Shaping a minibinder for a PemK family protein

The surface covered by the binder combines a helix, nearby loops and a little of a strand on a PemK family protein from Chloroflexus. It mixes nonpolar side chains with polar and charged ones. All the structures and binding outcomes described here come from computation rather than measurement.

The target sequence is: MSTSKSPRRGEIWQADLGDQTSGLVLIVSTDAFEHLPIRLVARLRPWEDRFAGMVWLQRLEGTWPTRLGKPHAVDLLQLHSIEVHRLRTMVGRAPAIRMDEIAAAIALVVDYNPAG

The starting design, a helical minibinder of 77 residues, is: FLEELQRKGKRLFLHAIRNLPPKYRKEAERAWEKLEKKFYKAVAKGPEGEKEANLLAQKMLRVHVKWARKAKAIAAQ

Backbone model:
Amino acid sequence: MSTSKSPRRGEIWQADLGDQTSGLVLIVSTDAFEHLPIRLVARLRPWEDRFAGMVWLQRLEGTWPTRLGKPHAVDLLQLHSIEVHRLRTMVGRAPAIRMDEIAAAIALVVDYNPAG
Amino acid sequence: FLEELQRKGKRLFLHAIRNLPPKYRKEAERAWEKLEKKFYKAVAKGPEGEKEANLLAQKMLRVHVKWARKAKAIAAQ
């Protein structure tokens, strides 16, 4: 039985990406938007050693709490809006500290330049 | 590339700690500067220092998050 619950920031989901494509995504949008029918997500890719140091490819370990089995890269150049109904299966979640680091990395990726 | 990204990262860090009381802000800056010195030393090695520089940049991101959390906690008092 699937308990219907609102997908939340930091959760990793298997998602329907359209055109018979599915994949893993990490929810990065604030839970302040949890009543909206969409989430902002980042695509996950299996980790490759050449990704080390690329700020837009943030590593997640494969062990609990992510439950990914293998390390993955959170691809911050693959940010997408996704409808909640396309989030099919919760796999795990990123540690809270990693979510803070990922958010800081997103700020770099979008060239956030605070006015002072 | 690495140097430009580091300069942008420093701006974000300084912004995140701008409202810390001076004692804590100085502590945060010292922590950042310690890693920053090592970062630029690694960059100066050229390609052989790239992996070390990247690891240091990730550590600096962690310093940013630690002190941003402290700033938020103090503001909530």

Each variant is made from the running best and compared with it. At first that is the starting design, which has no reliably predicted position on the target.

Before G9A/L61V/R69D goes on the order sheet, is it expected to hurt binding? Yes, predicted binding suffers. Gly9 lies in the binder's first helix, and Leu61 and Arg69 lie in its third. The substitutions add a methyl group, shorten a nonpolar side chain and reverse a charge. Neither design can be placed on the target with confidence, so contacts cannot explain the decline. The starting design stays.

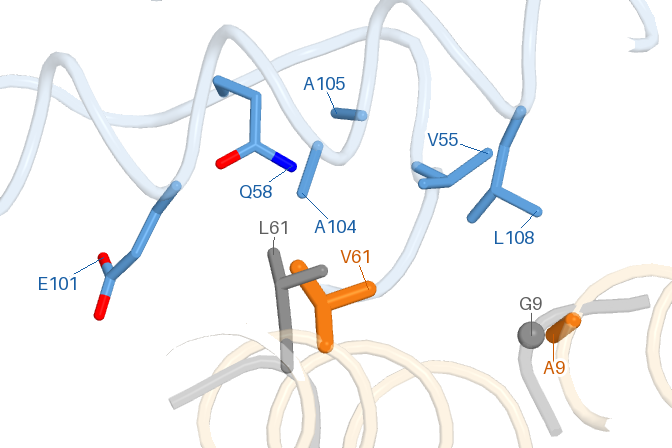
L61V and G9A near target Val55, Ala104, Ala105 and Leu108, with old side chains in gray, new ones in orange and target residues in blue. Here and below, any dashes link polar atoms that lie close in one sampled model; only those that persist from model to model count as bonds in the text.

Is F1R good or bad for binding? Neither, according to the prediction. An aromatic ring at the binder's N-terminus gives way to a flexible, positively charged side chain, but the binder's placement remains uncertain and there are no dependable contacts to compare. The substitution is not kept.

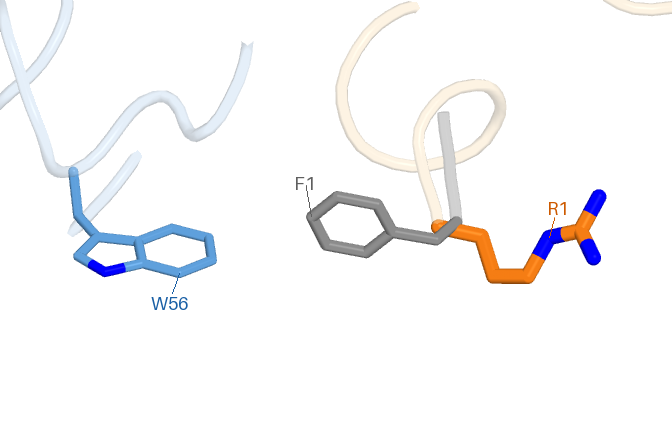
F1R shown with target Trp56.

Does H15Y rate as positive, negative or null for affinity? Null, most likely, as the computed result hardly moves. The new tyrosine in the binder's first helix rests against target Pro114, whereas the histidine version has no settled placement. Aromatic rings often pack well on proline, but here that brings no clear gain, and His15 stays.

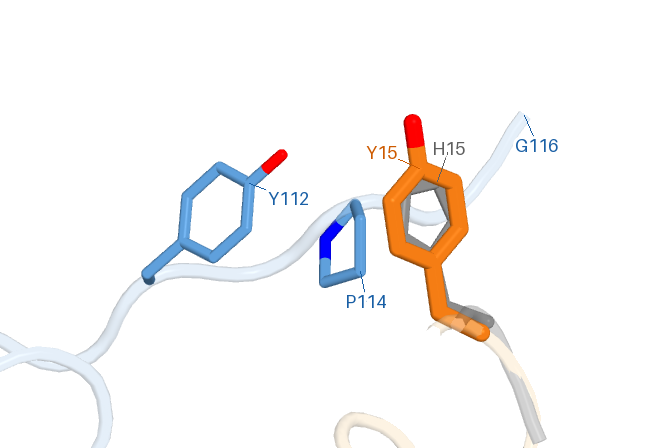
H15Y shown with target Tyr112, Pro114 and Gly116.

If N54Q is made, does binding to the target suffer? No, predicted binding improves greatly. The binder now takes up a defined position, with Gln54 of its third helix lying against target Gly53. Glutamine keeps the amide of asparagine and reaches one methylene group farther. Since glycine leaves the backbone exposed, that extra reach plausibly lets the binder settle against this target loop. This variant becomes the running best.

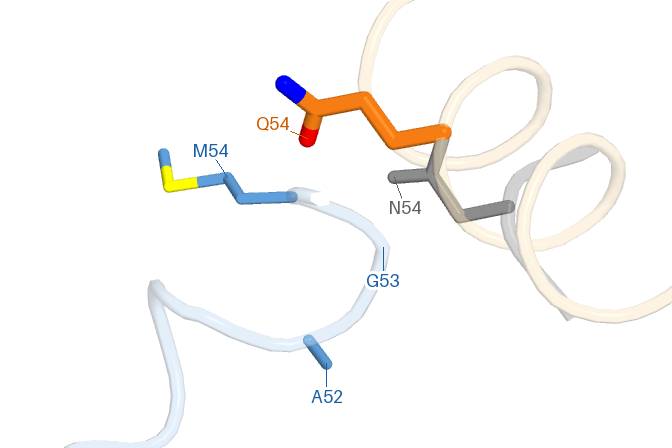
N54Q shown with target Ala52, Gly53 and Met54.

Where does Q54T/V65M land relative to the running best? Far below it in predicted binding. In the running best, binder Gln54 meets target Gly53, while Val65, farther along the third helix, sits against target Asp100 and Glu101. The variant has no dependable placement. Threonine may be too short to reach the loop, or methionine too long to fit against the helix, but their effects cannot be separated. Both are dropped.

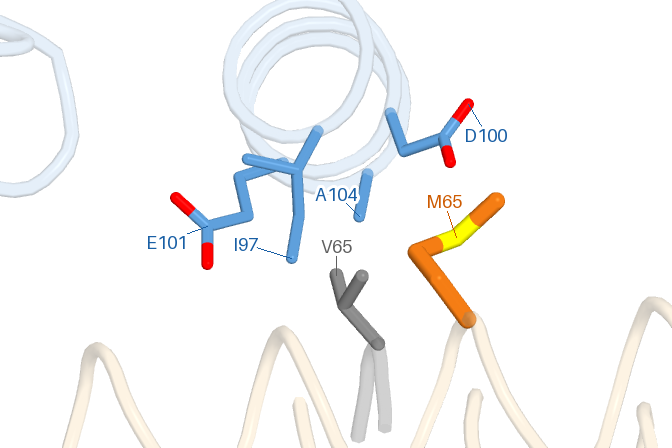
V65M shown with target Ile97, Asp100, Glu101 and Ala104.

How does K41A affect the binder's recognition of the target? Predicted recognition looks essentially the same. Position 41 is in the binder's second helix, and neither lysine nor alanine makes a lasting contact with the target there. That probably explains why removing a long, charged side chain matters so little. The running best keeps Lys41.

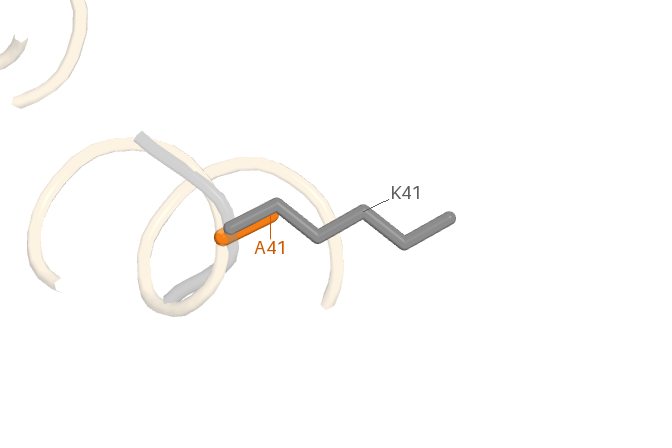
K41A, with no target residue near enough to be drawn.

Before ordering L55Q/R69Y, should we expect it to hurt binding? Yes, modelled binding suffers badly. Beforehand, binder Leu55 covers target Ala52, and binder Arg69 lies along target Ile97 while forming a salt bridge with Asp100. With both third-helix residues replaced, the binder loses its defined position. Glutamine makes a nonpolar contact more polar, and tyrosine cannot supply the positive charge, so either could be responsible. The variant is set aside.

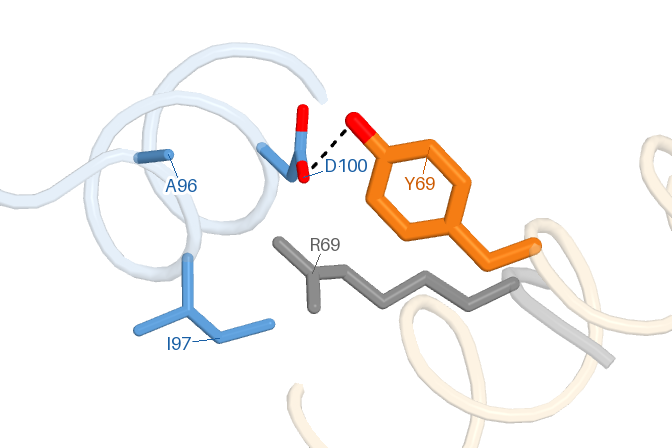
R69Y shown with target Ala96, Ile97 and Asp100.

Is R69L alone good or bad for binding? Bad, by a wide predicted margin. Leucine only grazes target Ile97 and Asp100, where arginine provides both packing and a salt bridge. This single substitution isolates the value of binder Arg69. The likely reason is that arginine offers a long hydrocarbon stem to the isoleucine and a charged tip to the aspartate, while leucine is shorter and neutral. Arg69 stays.

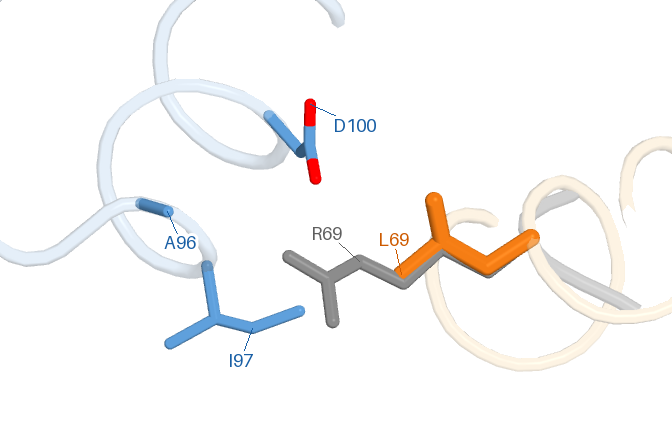
R69L shown with target Ala96, Ile97 and Asp100.

Is R11Q/R69Y positive, negative or null for affinity? Most likely negative, and strongly so in the prediction. The running best has a hydrogen bond from Arg11, in its first helix, to target Asn113, as well as the hold of Arg69 on target Ile97 and Asp100. The variant cannot be placed reliably. Losing Arg69 may be enough to explain this, so little can be concluded about Gln11. Neither substitution is kept.

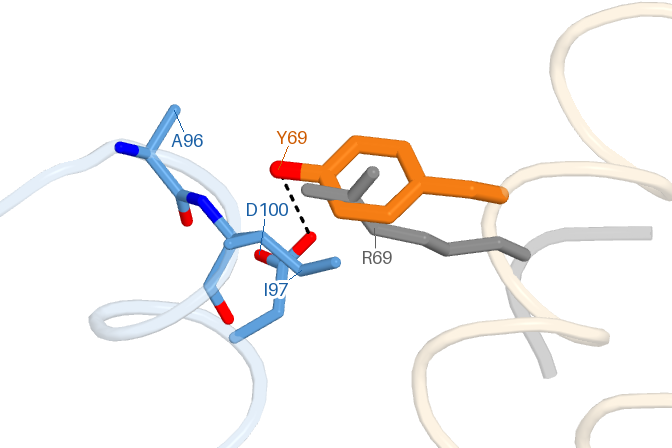
R69Y beside target Ala96, Ile97 and Asp100.

Would binding suffer if H15M were made? Yes, it is predicted to suffer greatly. Methionine still touches target Pro114, as histidine does, but elsewhere binder Leu61 loses its packing against target Ala105. The local contact alone does not explain the drop. A flat ring on the proline may help seat the whole binder, which would fit the neutral result for tyrosine, although that comes from the starting design. His15 is retained.

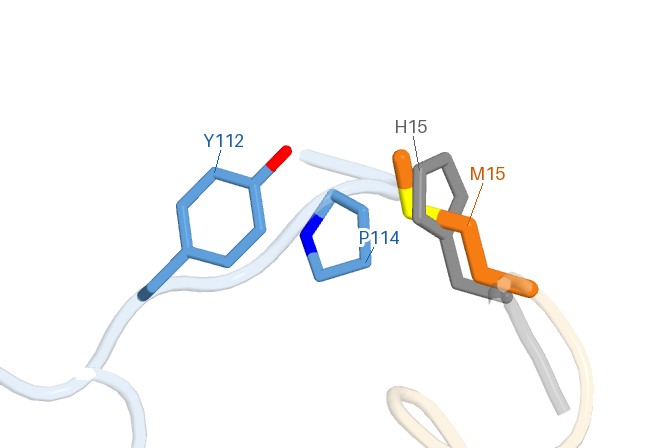
H15M shown with target Tyr112 and Pro114.

Where does R11W/Q58H/R62H stand against the running best? Its computed binding is far below. Before the change, binder Arg11 hydrogen bonds to target Asn113. In the third helix, binder Gln58 hydrogen bonds to the target's own Gln58, and binder Arg62 brushes target Glu101. Afterwards no clear arrangement emerges. Rigid rings may be unable to reach the partners of these flexible polar side chains, though no single substitution can be blamed. All are discarded.

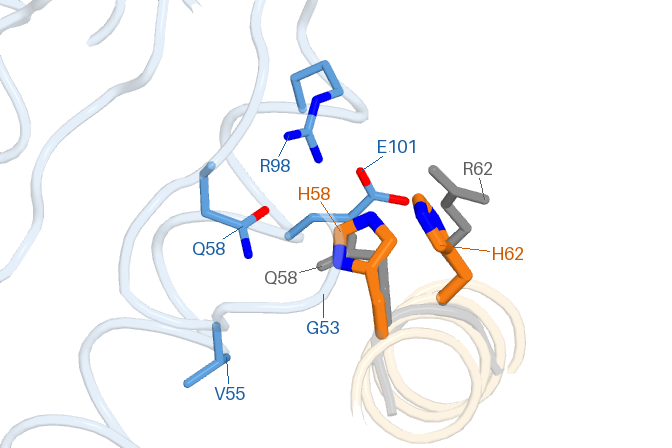
Q58H and R62H shown with target Gly53, Val55, Gln58, Arg98 and Glu101.

What does L12F/K51E do to recognition of the target? Predicted recognition suffers severely. Leu12, in the binder's first helix, nestles among target Ala107, Leu108, Tyr112 and Pro114. Lys51, in its third, hydrogen bonds to the backbone of target Arg50 and Ala52. The variant has no trustworthy placement. Phenylalanine may crowd the hollow, and glutamate cannot donate hydrogen bonds to backbone carbonyls as lysine can. Either could matter, and the running best is unchanged.

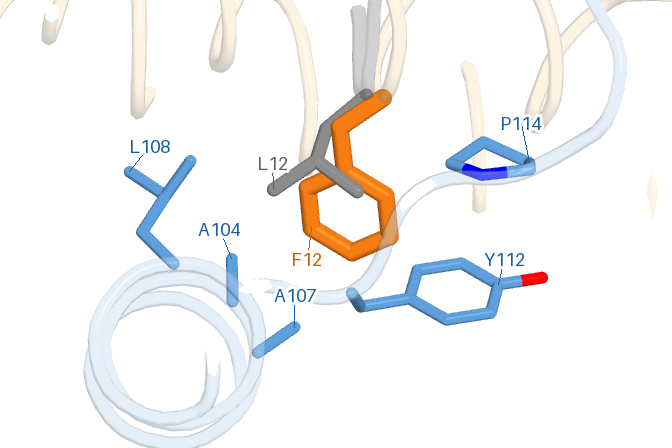
L12F shown with target Ala104, Ala107, Leu108, Tyr112 and Pro114.

Before K8R/R11E is ordered, is there reason to think it hurts binding? Yes, computed binding suffers. Lys8 in the binder's first helix packs against target Asp111 and forms a salt bridge with it. Arginine keeps that bridge and leans on target Asn113. At binder position 11, the hydrogen bond to Asn113 disappears, and glutamate only skims Asn113 and Pro114. That loss, along with a new negative charge in the region of Asp111, is a plausible cause, though the pair is not separated. Neither is carried forward.

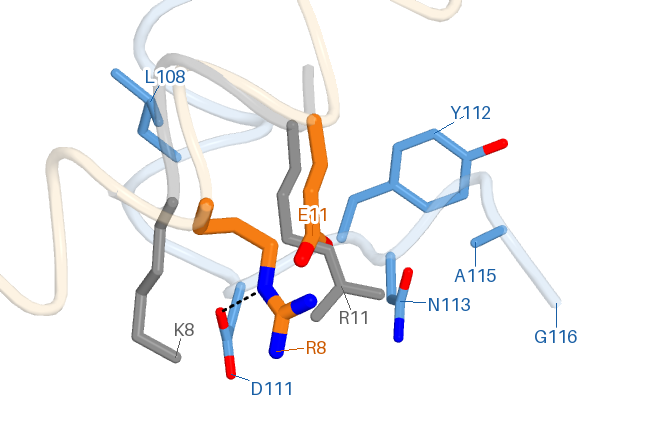
K8R and R11E shown with target Leu108, Asp111, Tyr112 and Asn113.

Is F1M/K8Q good or bad for binding? Good, the prediction says. Binder Met1 lies against target Trp56 as phenylalanine does. Gln8 still packs against target Asp111, with a hydrogen bond in place of the salt bridge. Meanwhile binder Arg11 gives up target Asn113 and forms its own salt bridge with Asp111, and binder Leu5 loses its packing against target Leu108. The aspartate may be better served by an amide and an arginine together, but Met1 could also contribute. This variant becomes the running best.

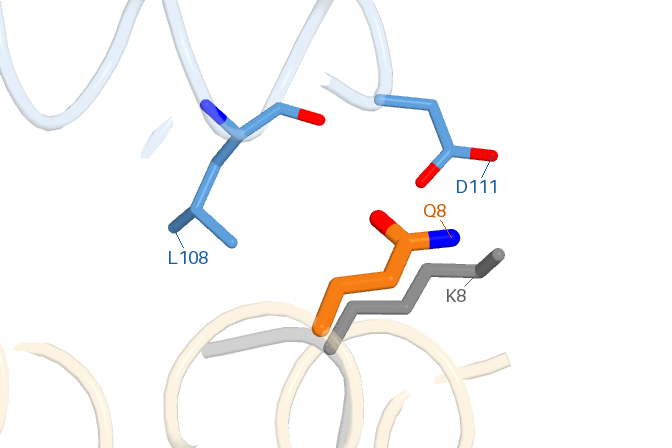
K8Q shown with target Leu108 and Asp111.

Should M1Q/L12F/L61A be rated positive, negative or null for affinity? Negative, most likely, with a large predicted loss. Each original binder residue makes nonpolar contact with the target: Met1 with Trp56, Leu12 with the hollow around Leu108 and Tyr112, and Leu61 with Ala104 and Ala105. Once they change, the binder's position becomes uncertain. Added polarity, crowding and lost packing are all possible causes. L12F again appears only in company, so its own cost is unknown. The variant is dropped.

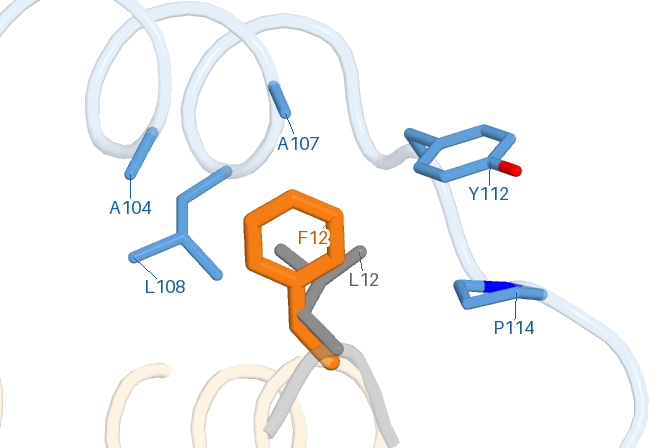
L12F beside target Ala104, Ala107, Leu108, Tyr112 and Pro114.

If H64M/R69L is introduced, does binding suffer? Yes, predicted binding falls sharply. His64, in the binder's third helix, has only a glancing contact with target Ala104, whereas Arg69 engages target Ile97 and Asp100. The variant finds no convincing position. R69L is already costly by itself, so it is the likelier cause, and methionine at position 64 does not rescue it. The running best stands.

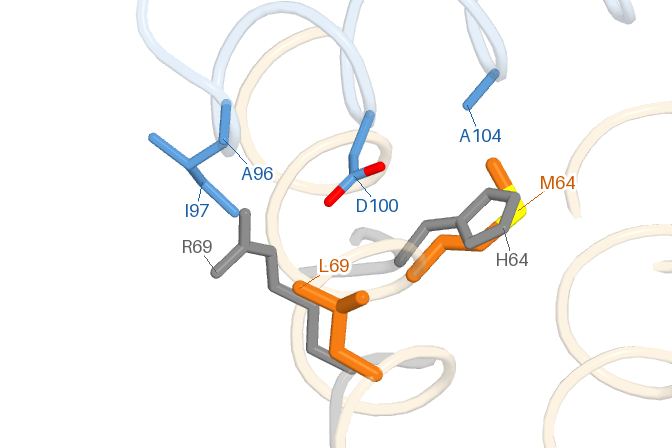
R69L and H64M shown with target Ala96, Ile97, Asp100 and Ala104.

Where does G9L/A57N/V63L land relative to the running best? Above it in predicted binding. Binder Gly9 scarcely reaches target Leu108, but Leu9 packs against it. In the third helix, position 57 only brushes target Val55 before and after, and position 63 has no persistent target contact in either form. Leu9 is the most plausible contributor, since it adds nonpolar contact and favors a helix more than glycine does, but no variant isolates it. All three substitutions are kept.

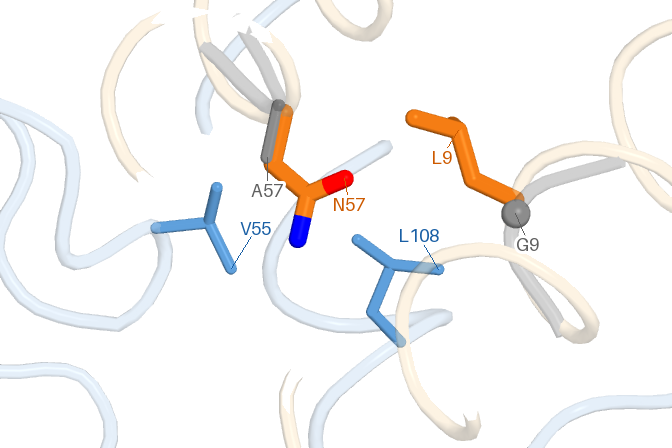
G9L and A57N shown with target Val55 and Leu108.

This last variant is the best overall. It carries F1M/K8Q/G9L/N54Q/A57N/V63L, has a confidently modelled interface and is predicted to bind far better than the starting design.

Its sequence is: MLEELQRQLKRLFLHAIRNLPPKYRKEAERAWEKLEKKFYKAVAKGPEGEKEAQLLNQKMLRLHVKWARKAKAIAAQ

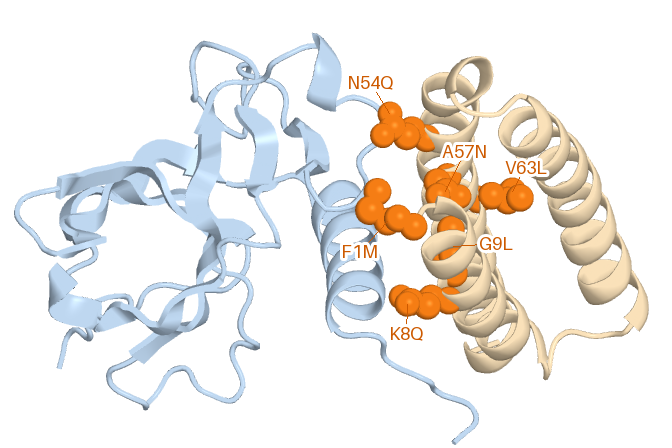
The whole final complex, with the target in pale blue, the binder in pale orange and side chains that differ from the start as orange spheres.

The predictions favor a binder that engages this target through its first and third helices. At the N-terminal end, nonpolar side chains do the packing: Met1 and Leu5 on target Trp56, Leu9 on target Leu108, and Leu12 among target Ala107, Leu108, Tyr112 and Pro114. Binder His15 rests on target Pro114, while the amide of Gln8 and the positive charge of Arg11 share target Asp111.

Along the third helix, the clearest evidence supports glutamine at position 54, reaching target Gly53, and arginine at position 69, spanning target Ile97 and Asp100. Other preferences rest on modelled contacts and combined substitutions. They point to hydrogen bonding from binder Lys51 to the target's loop backbone and from binder Gln58 to target Gln58, and to aliphatic side chains at positions 55, 61 and 65. Binder Arg62 forms a salt bridge with target Glu101 in the final model, although it also lies near the like charge of target Arg98, as binder Glu4 does with target Asp111.

The predictions argue most directly against leucine in place of Arg69 and methionine in place of His15. With less certainty, they discourage acidic residues at binder positions 11 and 51, a bulky ring at 12, and shorter side chains at 54 and 61. Overall, they favor close aliphatic packing on the target's nonpolar patches, bordered by polar side chains long enough to reach its acidic groups and exposed backbone.